# Substitutions in an antibody Fv against an archaeal IclR-type domain

The surface this antibody covers runs from the end of a helix, across an exposed loop, to neighbouring β-strands, and mixes charged side chains with hydrophobic ones. It belongs to an archaeal HTH iclR-type domain-containing protein, of which the sequence here may be a single domain.

Target: MHKAKKADEEKIKAIKKALKSRPDGLWIRELARASGLDKSTVSRYMSSYLASETQQEFLGRNKIIRLK

Starting Fv: VH: EVQLQESGTELVKPGASVKISCKASGYTFTDFSIHWVKQRPEQGLEWIGYIYTSDGDSKYNEKFKVKATLTADQSSSTAYMQLNSLTSEDSAVYFCKRPVSPGSKKDYWGQGTTLTVSS VL: DIELTQSPSSLSASLGGKVTITCKASQDISIFLGWYQHKPGKGPRLLIHYTSLSIPGIPSRFRGSGSGRDYSFSISNLEGGDIATYYCLQYHNGYTFGGGTKLEIK

Numbering is sequential along each chain. Binder residues are marked VH or VL, and all others belong to the target. At the start, CDR-H2 meets helical Lys20, both chains surround the Arg22–Trp27 loop, and CDR-H1, CDR-H3 and CDR-L2 reach the strands around Glu57, Leu59, Ile64 and Arg66.

All structures and changes in binding are computed, and none has been checked by experiment. Each trial modifies the incumbent, the best design so far, and its substitutions carry forward only if it takes over that role.

## Trial 1: VH Y52N/VL F32W

The binder with VH Y52N/VL F32W is predicted to fall far short of the incumbent. VH Tyr52 in CDR-H2 rests against Lys20 and Pro23 and hydrogen-bonds to the backbone of Leu19 and Lys20. VL Phe32 in CDR-L1 touches Leu26, Trp27 and Glu30. Asparagine may cover too little, or tryptophan may crowd the loop, but the variant cannot be placed reliably.

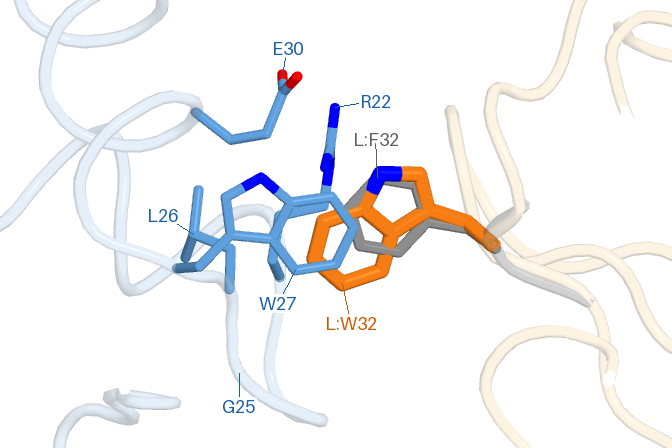
VL F32W is overlaid on the incumbent's pose near Leu26, Trp27 and Glu30, with the old side chain gray, the new one orange and target residues blue. Here and below, any dashes link polar atoms that lie close in one sampled model; the discussion ignores those that don't recur across predictions.

## Trial 2: VH Y52W/S101G

Predicted affinity following VH Y52W/S101G increases, making this the incumbent. VH Trp52 gives up the Leu19 hydrogen bond but keeps the Lys20 and Pro23 contacts and reaches Leu67, suggesting that a broader ring suits this patch. In CDR-H3, VH Ser101 only grazed Gln55, whereas glycine makes a backbone hydrogen bond to Arg66. Either substitution could supply the gain.

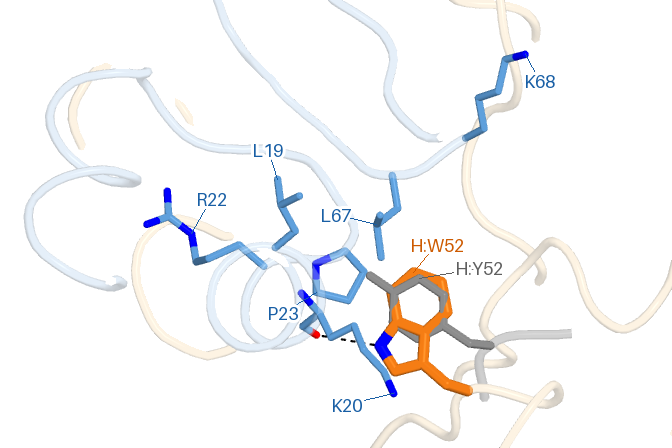
VH Y52W is shown with Leu19, Lys20, Pro23 and Leu67.

## Trial 3: VH Y50F/VL I31R

Scoring VH Y50F/VL I31R suggests much poorer binding. VH Tyr50 in CDR-H2 lies against Pro23 and hydrogen-bonds to the backbone of Lys20 and Ser21, which phenylalanine's ring cannot do. VL Ile31 in CDR-L1 touches Trp27 and Leu59, a nonpolar setting that may suit arginine poorly. No dependable model of the complex emerges to separate these possibilities.

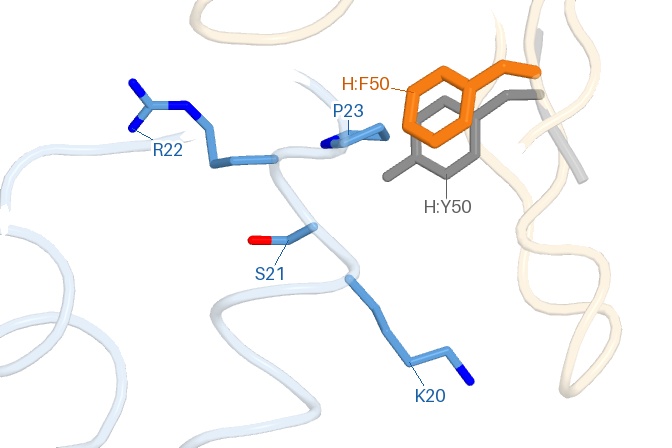
VH Y50F is overlaid on the incumbent's pose near Lys20, Ser21 and Pro23.

## Trial 4: VH V100H/VL Y91Q

The binder with VH V100H/VL Y91Q is expected to underperform the incumbent badly. In CDR-H3, histidine turns a marginal contact with Arg66 into packing and hydrogen bonding. In CDR-L3, glutamine keeps the Asp24 contact of VL Tyr91 and adds a hydrogen bond. However, the bonds from VH Gly101 to Arg66 and VH Ser104 to Glu57 disappear, so the new interactions may come at their neighbours' expense.

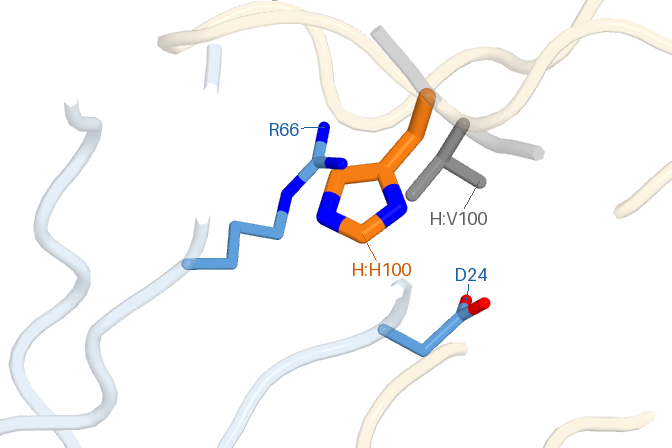
VH V100H is shown with Asp24 and Arg66.

## Trial 5: VH S104G/VL F32I

Computed affinity following VH S104G/VL F32I drops sharply. Glycine in CDR-H3 still bonds to Glu57, now through its backbone. VL Phe32 spans Gly25, Leu26, Trp27 and Ile64 in the incumbent, whereas isoleucine touches only Glu30, and VL Ser30 loses its backbone bond to Trp27. Together with trial 1, this hints that phenylalanine fits the loop particularly well.

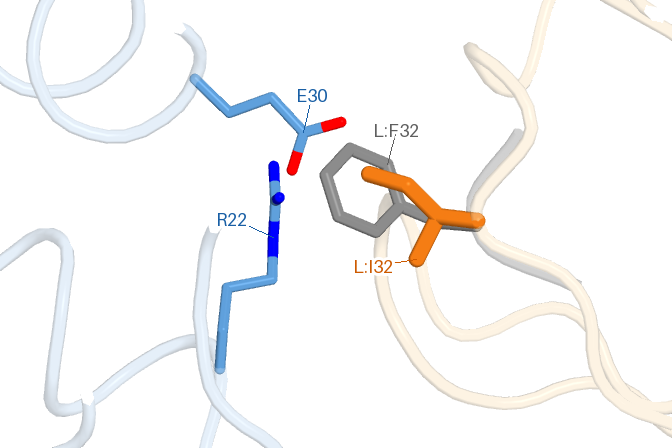
VL F32I is shown near Arg22 and Glu30, with the incumbent overlaid on the variant's pose.

## Trial 6: VL L53T/Y95I

Scoring VL L53T/Y95I suggests far weaker binding, and the variant's placement is uncertain. VL Leu53 in CDR-L2 only brushes Glu57 in the incumbent, while VL Tyr95 in CDR-L3 lies against Pro23 and Asp24 and hydrogen-bonds to the latter. Isoleucine has neither ring nor hydroxyl, making it the likelier cause.

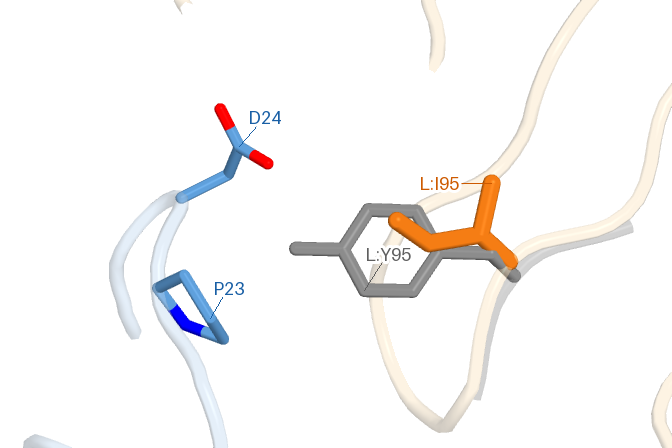
VL Y95I is overlaid on the incumbent's pose near Pro23 and Asp24.

## Trial 7: VH S33V/P99G/P102L/VL H92Y

The binder with VH S33V/P99G/P102L/VL H92Y is predicted to outbind the incumbent and replaces it. VH Pro102 in CDR-H3 hardly reached the strands. Leucine lies across Gln55, Glu57, Ile64, Ile65 and Arg66, and its backbone, now able to donate a hydrogen bond, bonds to Gln55.

VH Val33 in CDR-H1 firms up a marginal Pro23 contact, while VH Gly99, like the proline before it, skims Asp24. VL Tyr92 in CDR-L3 keeps its backbone bond to Arg22, adds packing against Arg22 and Glu30, and hydrogen-bonds to Glu30. The broader coverage plausibly explains the gain, which comes even though VH Tyr50 loses its hydrogen bonds.

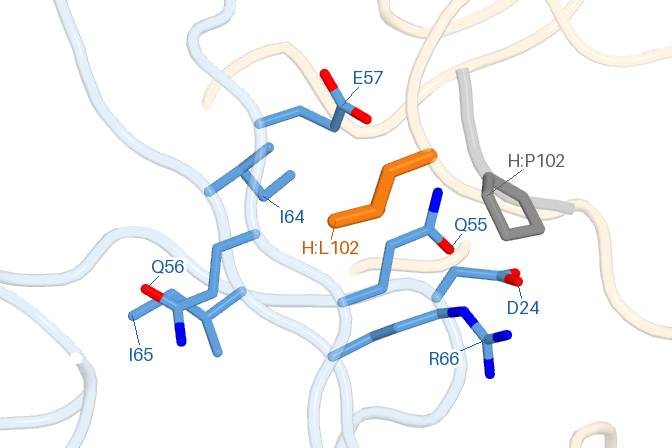
VH P102L is shown with Gln55, Glu57, Ile64 and Arg66, with the previous incumbent overlaid on the new pose.

## Trial 8: VH Y50W/D55G/V100I/VL Y50D

Modelled affinity following VH Y50W/D55G/V100I/VL Y50D falls steeply, and no trustworthy pose results. The substitutions enlarge the ring beside Pro23, remove the CDR-H2 salt bridge from VH Asp55 to Lys20, and lengthen the marginal VH Val100. VL Tyr50 in CDR-L2 touches Leu59 and Ile64 and bonds to the Asp24 backbone, so aspartate there would bring like charges together. Blame cannot be apportioned.

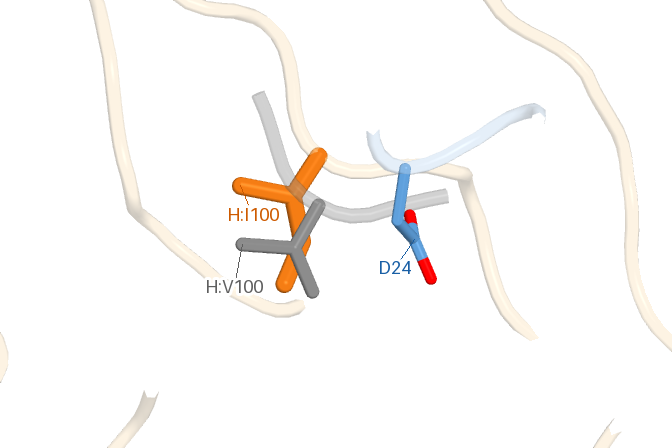
VH V100I is overlaid on the incumbent's pose near Asp24.

## Trial 9: VH W52I/G101Y

Scoring VH W52I/G101Y suggests poorer binding. VH Ile52 still touches Lys20 but loses Pro23, Leu67 and the bond to the Lys20 backbone. Where glycine had become marginal, VH Tyr101 meets Gln55, Glu57 and Arg66 and bonds to the Gln56 backbone, though VH Leu102 lets go of Gln55. The results with asparagine, tryptophan and isoleucine are all consistent with VH position 52 preferring a large aromatic ring.

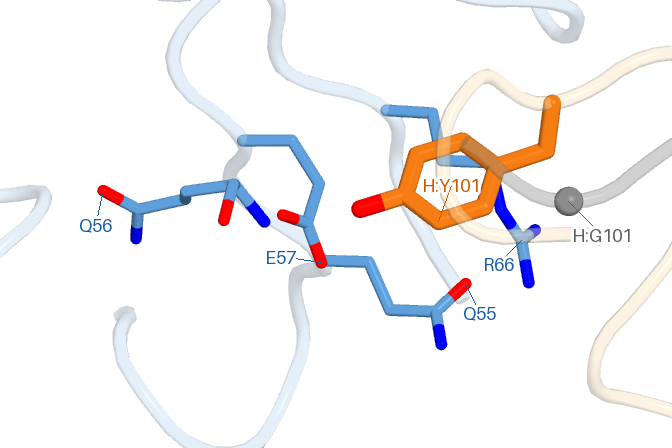
VH G101Y is shown with Gln55, Gln56, Glu57 and Arg66.

## Trial 10: VH Y50L/VL Y50R

The binder with VH Y50L/VL Y50R is predicted to trail the incumbent by a wide margin. VH Leu50 preserves the Pro23 contact, but VL Arg50 loses the bond to the Asp24 backbone and only skirts Trp27, Leu59 and Ile64. The pose moves, and VH Trp52 loses its hydrogen bond. A flexible, charged side chain probably covers the hydrophobic strand residues less well than tyrosine.

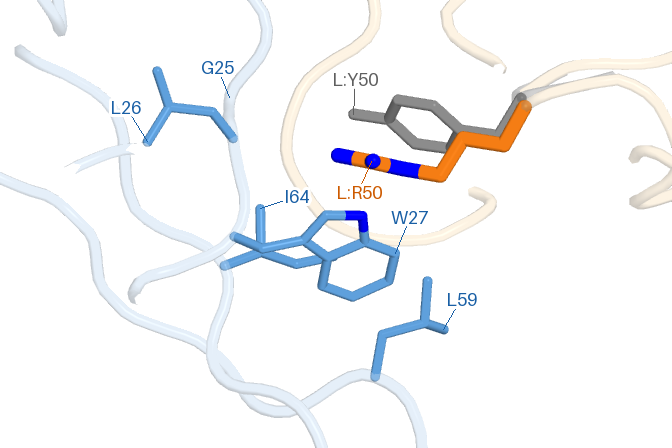
VL Y50R is shown near Trp27, Leu59 and Ile64, with the incumbent overlaid on the variant's pose.

## Trial 11: VH D31Q/VL Y92S

Predicted affinity following VH D31Q/VL Y92S is roughly maintained, and the incumbent stays. In CDR-H1, glutamine reproduces aspartate's backbone bond to Arg66 and contact with Lys68. VL Ser92 keeps the backbone bond to Arg22 but gives up tyrosine's packing and its bond to Glu30. Unless the substitutions offset each other, neither the acidic charge nor the ring matters much.

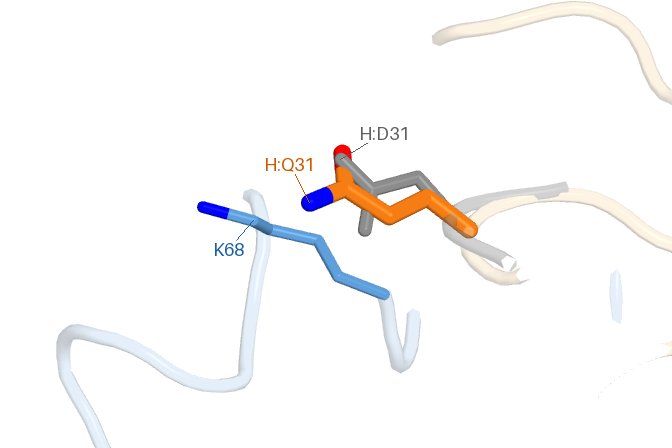
VH D31Q is shown with Lys68.

## Trial 12: VH D55E/VL Y50L/Y92W/Y95R

Scoring VH D55E/VL Y50L/Y92W/Y95R suggests much weaker binding. VH Glu55 retains the Lys20 salt bridge, and VL Trp92 exchanges the Glu30 hydrogen bond for contact with Leu26. VL Arg95 forms a salt bridge with Asp24 in place of tyrosine's packing and hydrogen bond. VL Leu50 keeps Ile64 but loses Leu59 and the Asp24 backbone. The new charge pair apparently cannot compensate, perhaps because burying charges costs them their hydration.

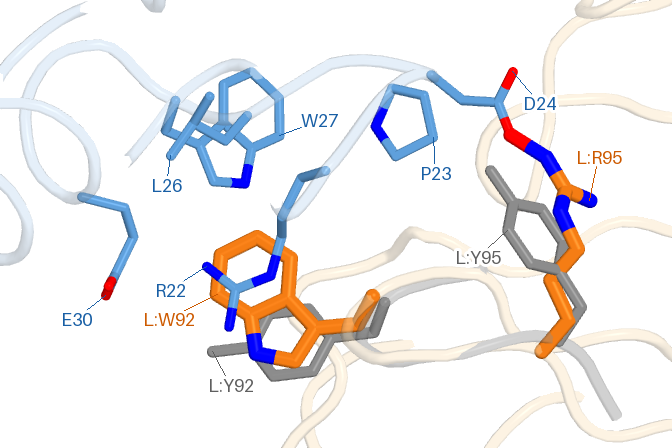
VL Y92W/Y95R is shown with Arg22, Asp24, Leu26 and Glu30.

## Trial 13: VH D55A/VL Y95F

The binder with VH D55A/VL Y95F is expected to bind far less well than the incumbent. Alanine cannot pair with Lys20, and phenylalanine lacks the hydroxyl for bonding to Asp24. The Fv settles differently, leaving VH Ala55 loosely near Gln55 and Arg66, and VL Phe95 near Leu59. These polar groups may help set its orientation.

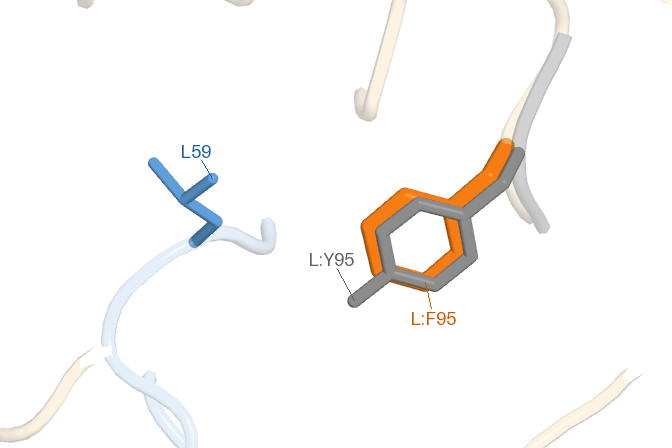
VL Y95F is shown near Leu59, with the incumbent overlaid on the variant's pose.

## Trial 14: VH V100F/VL Y91S

Computed affinity following VH V100F/VL Y91S rises, and the variant becomes the incumbent. VH Phe100 hardly touches Asp24 or Arg66, just as valine did. VL Ser91 keeps tyrosine's Asp24 contact and adds a hydrogen bond. Asp24 also gains a bond from framework VL His49 and packing from VL Phe32 and VL Tyr50, while its earlier contacts with VL Tyr95 lapse. Glutamine also bonded to Asp24 in trial 4, so serine's small size may matter by letting these neighbours close in.

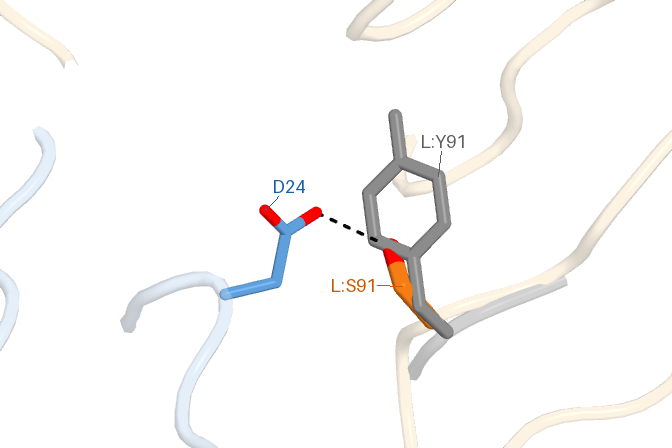
VL Y91S is shown with Asp24.

## Trial 15: VH G99Q/G101D

Scoring VH G99Q/G101D suggests essentially unchanged binding, so the incumbent remains. Neither CDR-H3 glycine holds the target firmly. VH Gln99 adds contact with Pro23 and a hydrogen bond to Asp24, and VH Asp101 bonds to Gln55. These bonds may merely replace ones made with water.

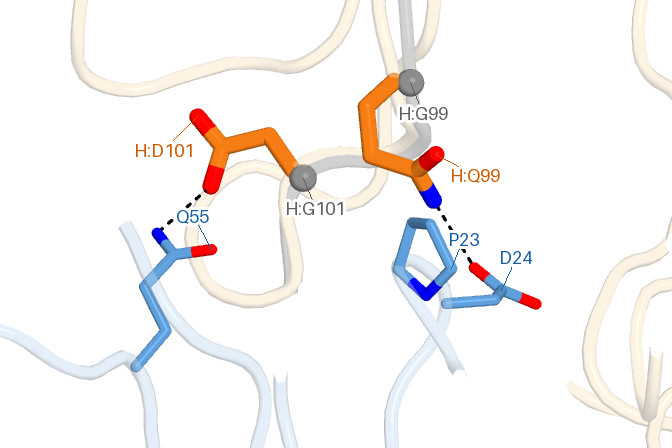
VH G99Q/G101D is shown with Pro23, Asp24 and Gln55.

## Trial 16: VH D31F/VL S91G

The binder with VH D31F/VL S91G is predicted to underperform the incumbent severely. VH Phe31 keeps the Arg66 and Lys68 contacts. VL Gly91 loses Asp24 and only grazes Arg22, and VL Tyr50 stops packing against Asp24, although VL Tyr95 regains its earlier contacts there. This suggests that VL position 91 needs a hydrogen-bonding group as well as small size, though the phenylalanine may contribute to the loss.

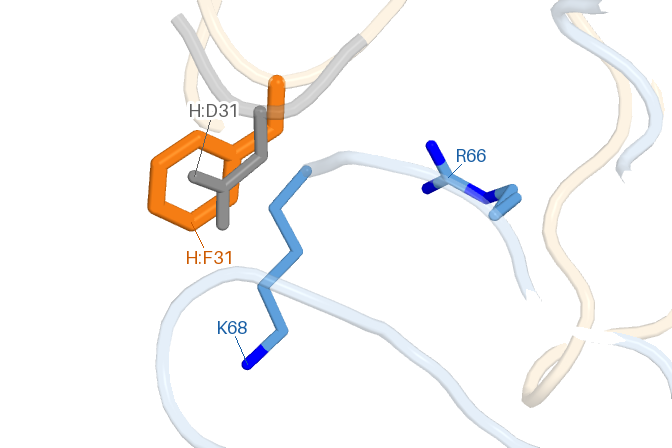
VH D31F is shown with Arg66 and Lys68.

## Trial 17: VH F32M/VL L53Y

Modelled affinity following VH F32M/VL L53Y decreases greatly. Methionine in CDR-H1 still touches Arg66, and tyrosine in CDR-L2 still touches Leu59. VH Asp31 releases Lys68 and VL Tyr50 no longer packs against Asp24, but VH Lys105 gains a salt bridge to Glu57 and VL Tyr95 regains its earlier Asp24 contacts. These exchanges do not explain so large a drop.

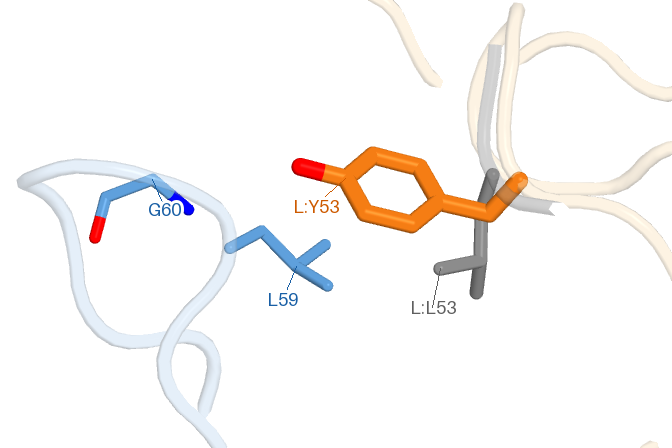
VL L53Y is shown with Leu59 and Gly60.

## The resulting design

The best design is that of trial 14, carrying VH S33V/Y52W/P99G/V100F/S101G/P102L and VL Y91S/H92Y. It is predicted to bind far better than the starting Fv, with a confidently modelled interface.

Final Fv: VH: EVQLQESGTELVKPGASVKISCKASGYTFTDFVIHWVKQRPEQGLEWIGYIWTSDGDSKYNEKFKVKATLTADQSSSTAYMQLNSLTSEDSAVYFCKRGFGLGSKKDYWGQGTTLTVSS VL: DIELTQSPSSLSASLGGKVTITCKASQDISIFLGWYQHKPGKGPRLLIHYTSLSIPGIPSRFRGSGSGRDYSFSISNLEGGDIATYYCLQSYNGYTFGGGTKLEIK

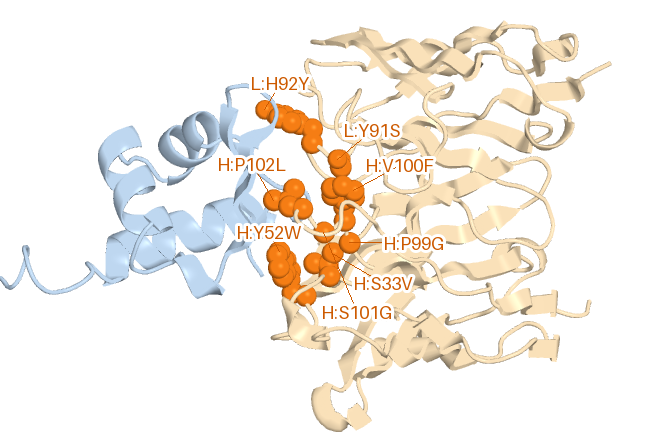
The final complex is shown with the target pale blue, the binder pale orange and side chains that differ from the start as orange spheres.

## What this target wants from a binder

Because substitutions came in groups, preferences at individual positions are inferences. At the helix end, the predictions favor a broad aromatic ring, VH Trp52, across Lys20, Pro23 and Leu67, with VH Asp55 and VH Asp57 pairing with Lys20. VH Val33 and VH Tyr50 supply nonpolar surface for Pro23.

In the loop, they favor surrounding Asp24 with hydrogen-bonding partners: the small VL Ser91 and VL His49, plus VL Tyr50 and VL Tyr95 at its backbone. VL Phe32 and VL Ile31 provide hydrophobic cover around Trp27. On the strands, they favor nonpolar packing from VH Leu102, VH Phe32, VL Tyr50 and VL Leu53. VH positions 31, 99 and 101 and VL position 92 appear more tolerant.

The predictions disfavor losing the ring at VH position 52, the hydroxyl at VL position 91 or the aspartate at VH position 55, and replacing VL Phe32, VH Tyr50, VL Tyr50 or VL Tyr95. They also argue against placing charges on the hydrophobic patch around Trp27, Leu59 and Ile64, or adding polar contacts at the cost of existing ones.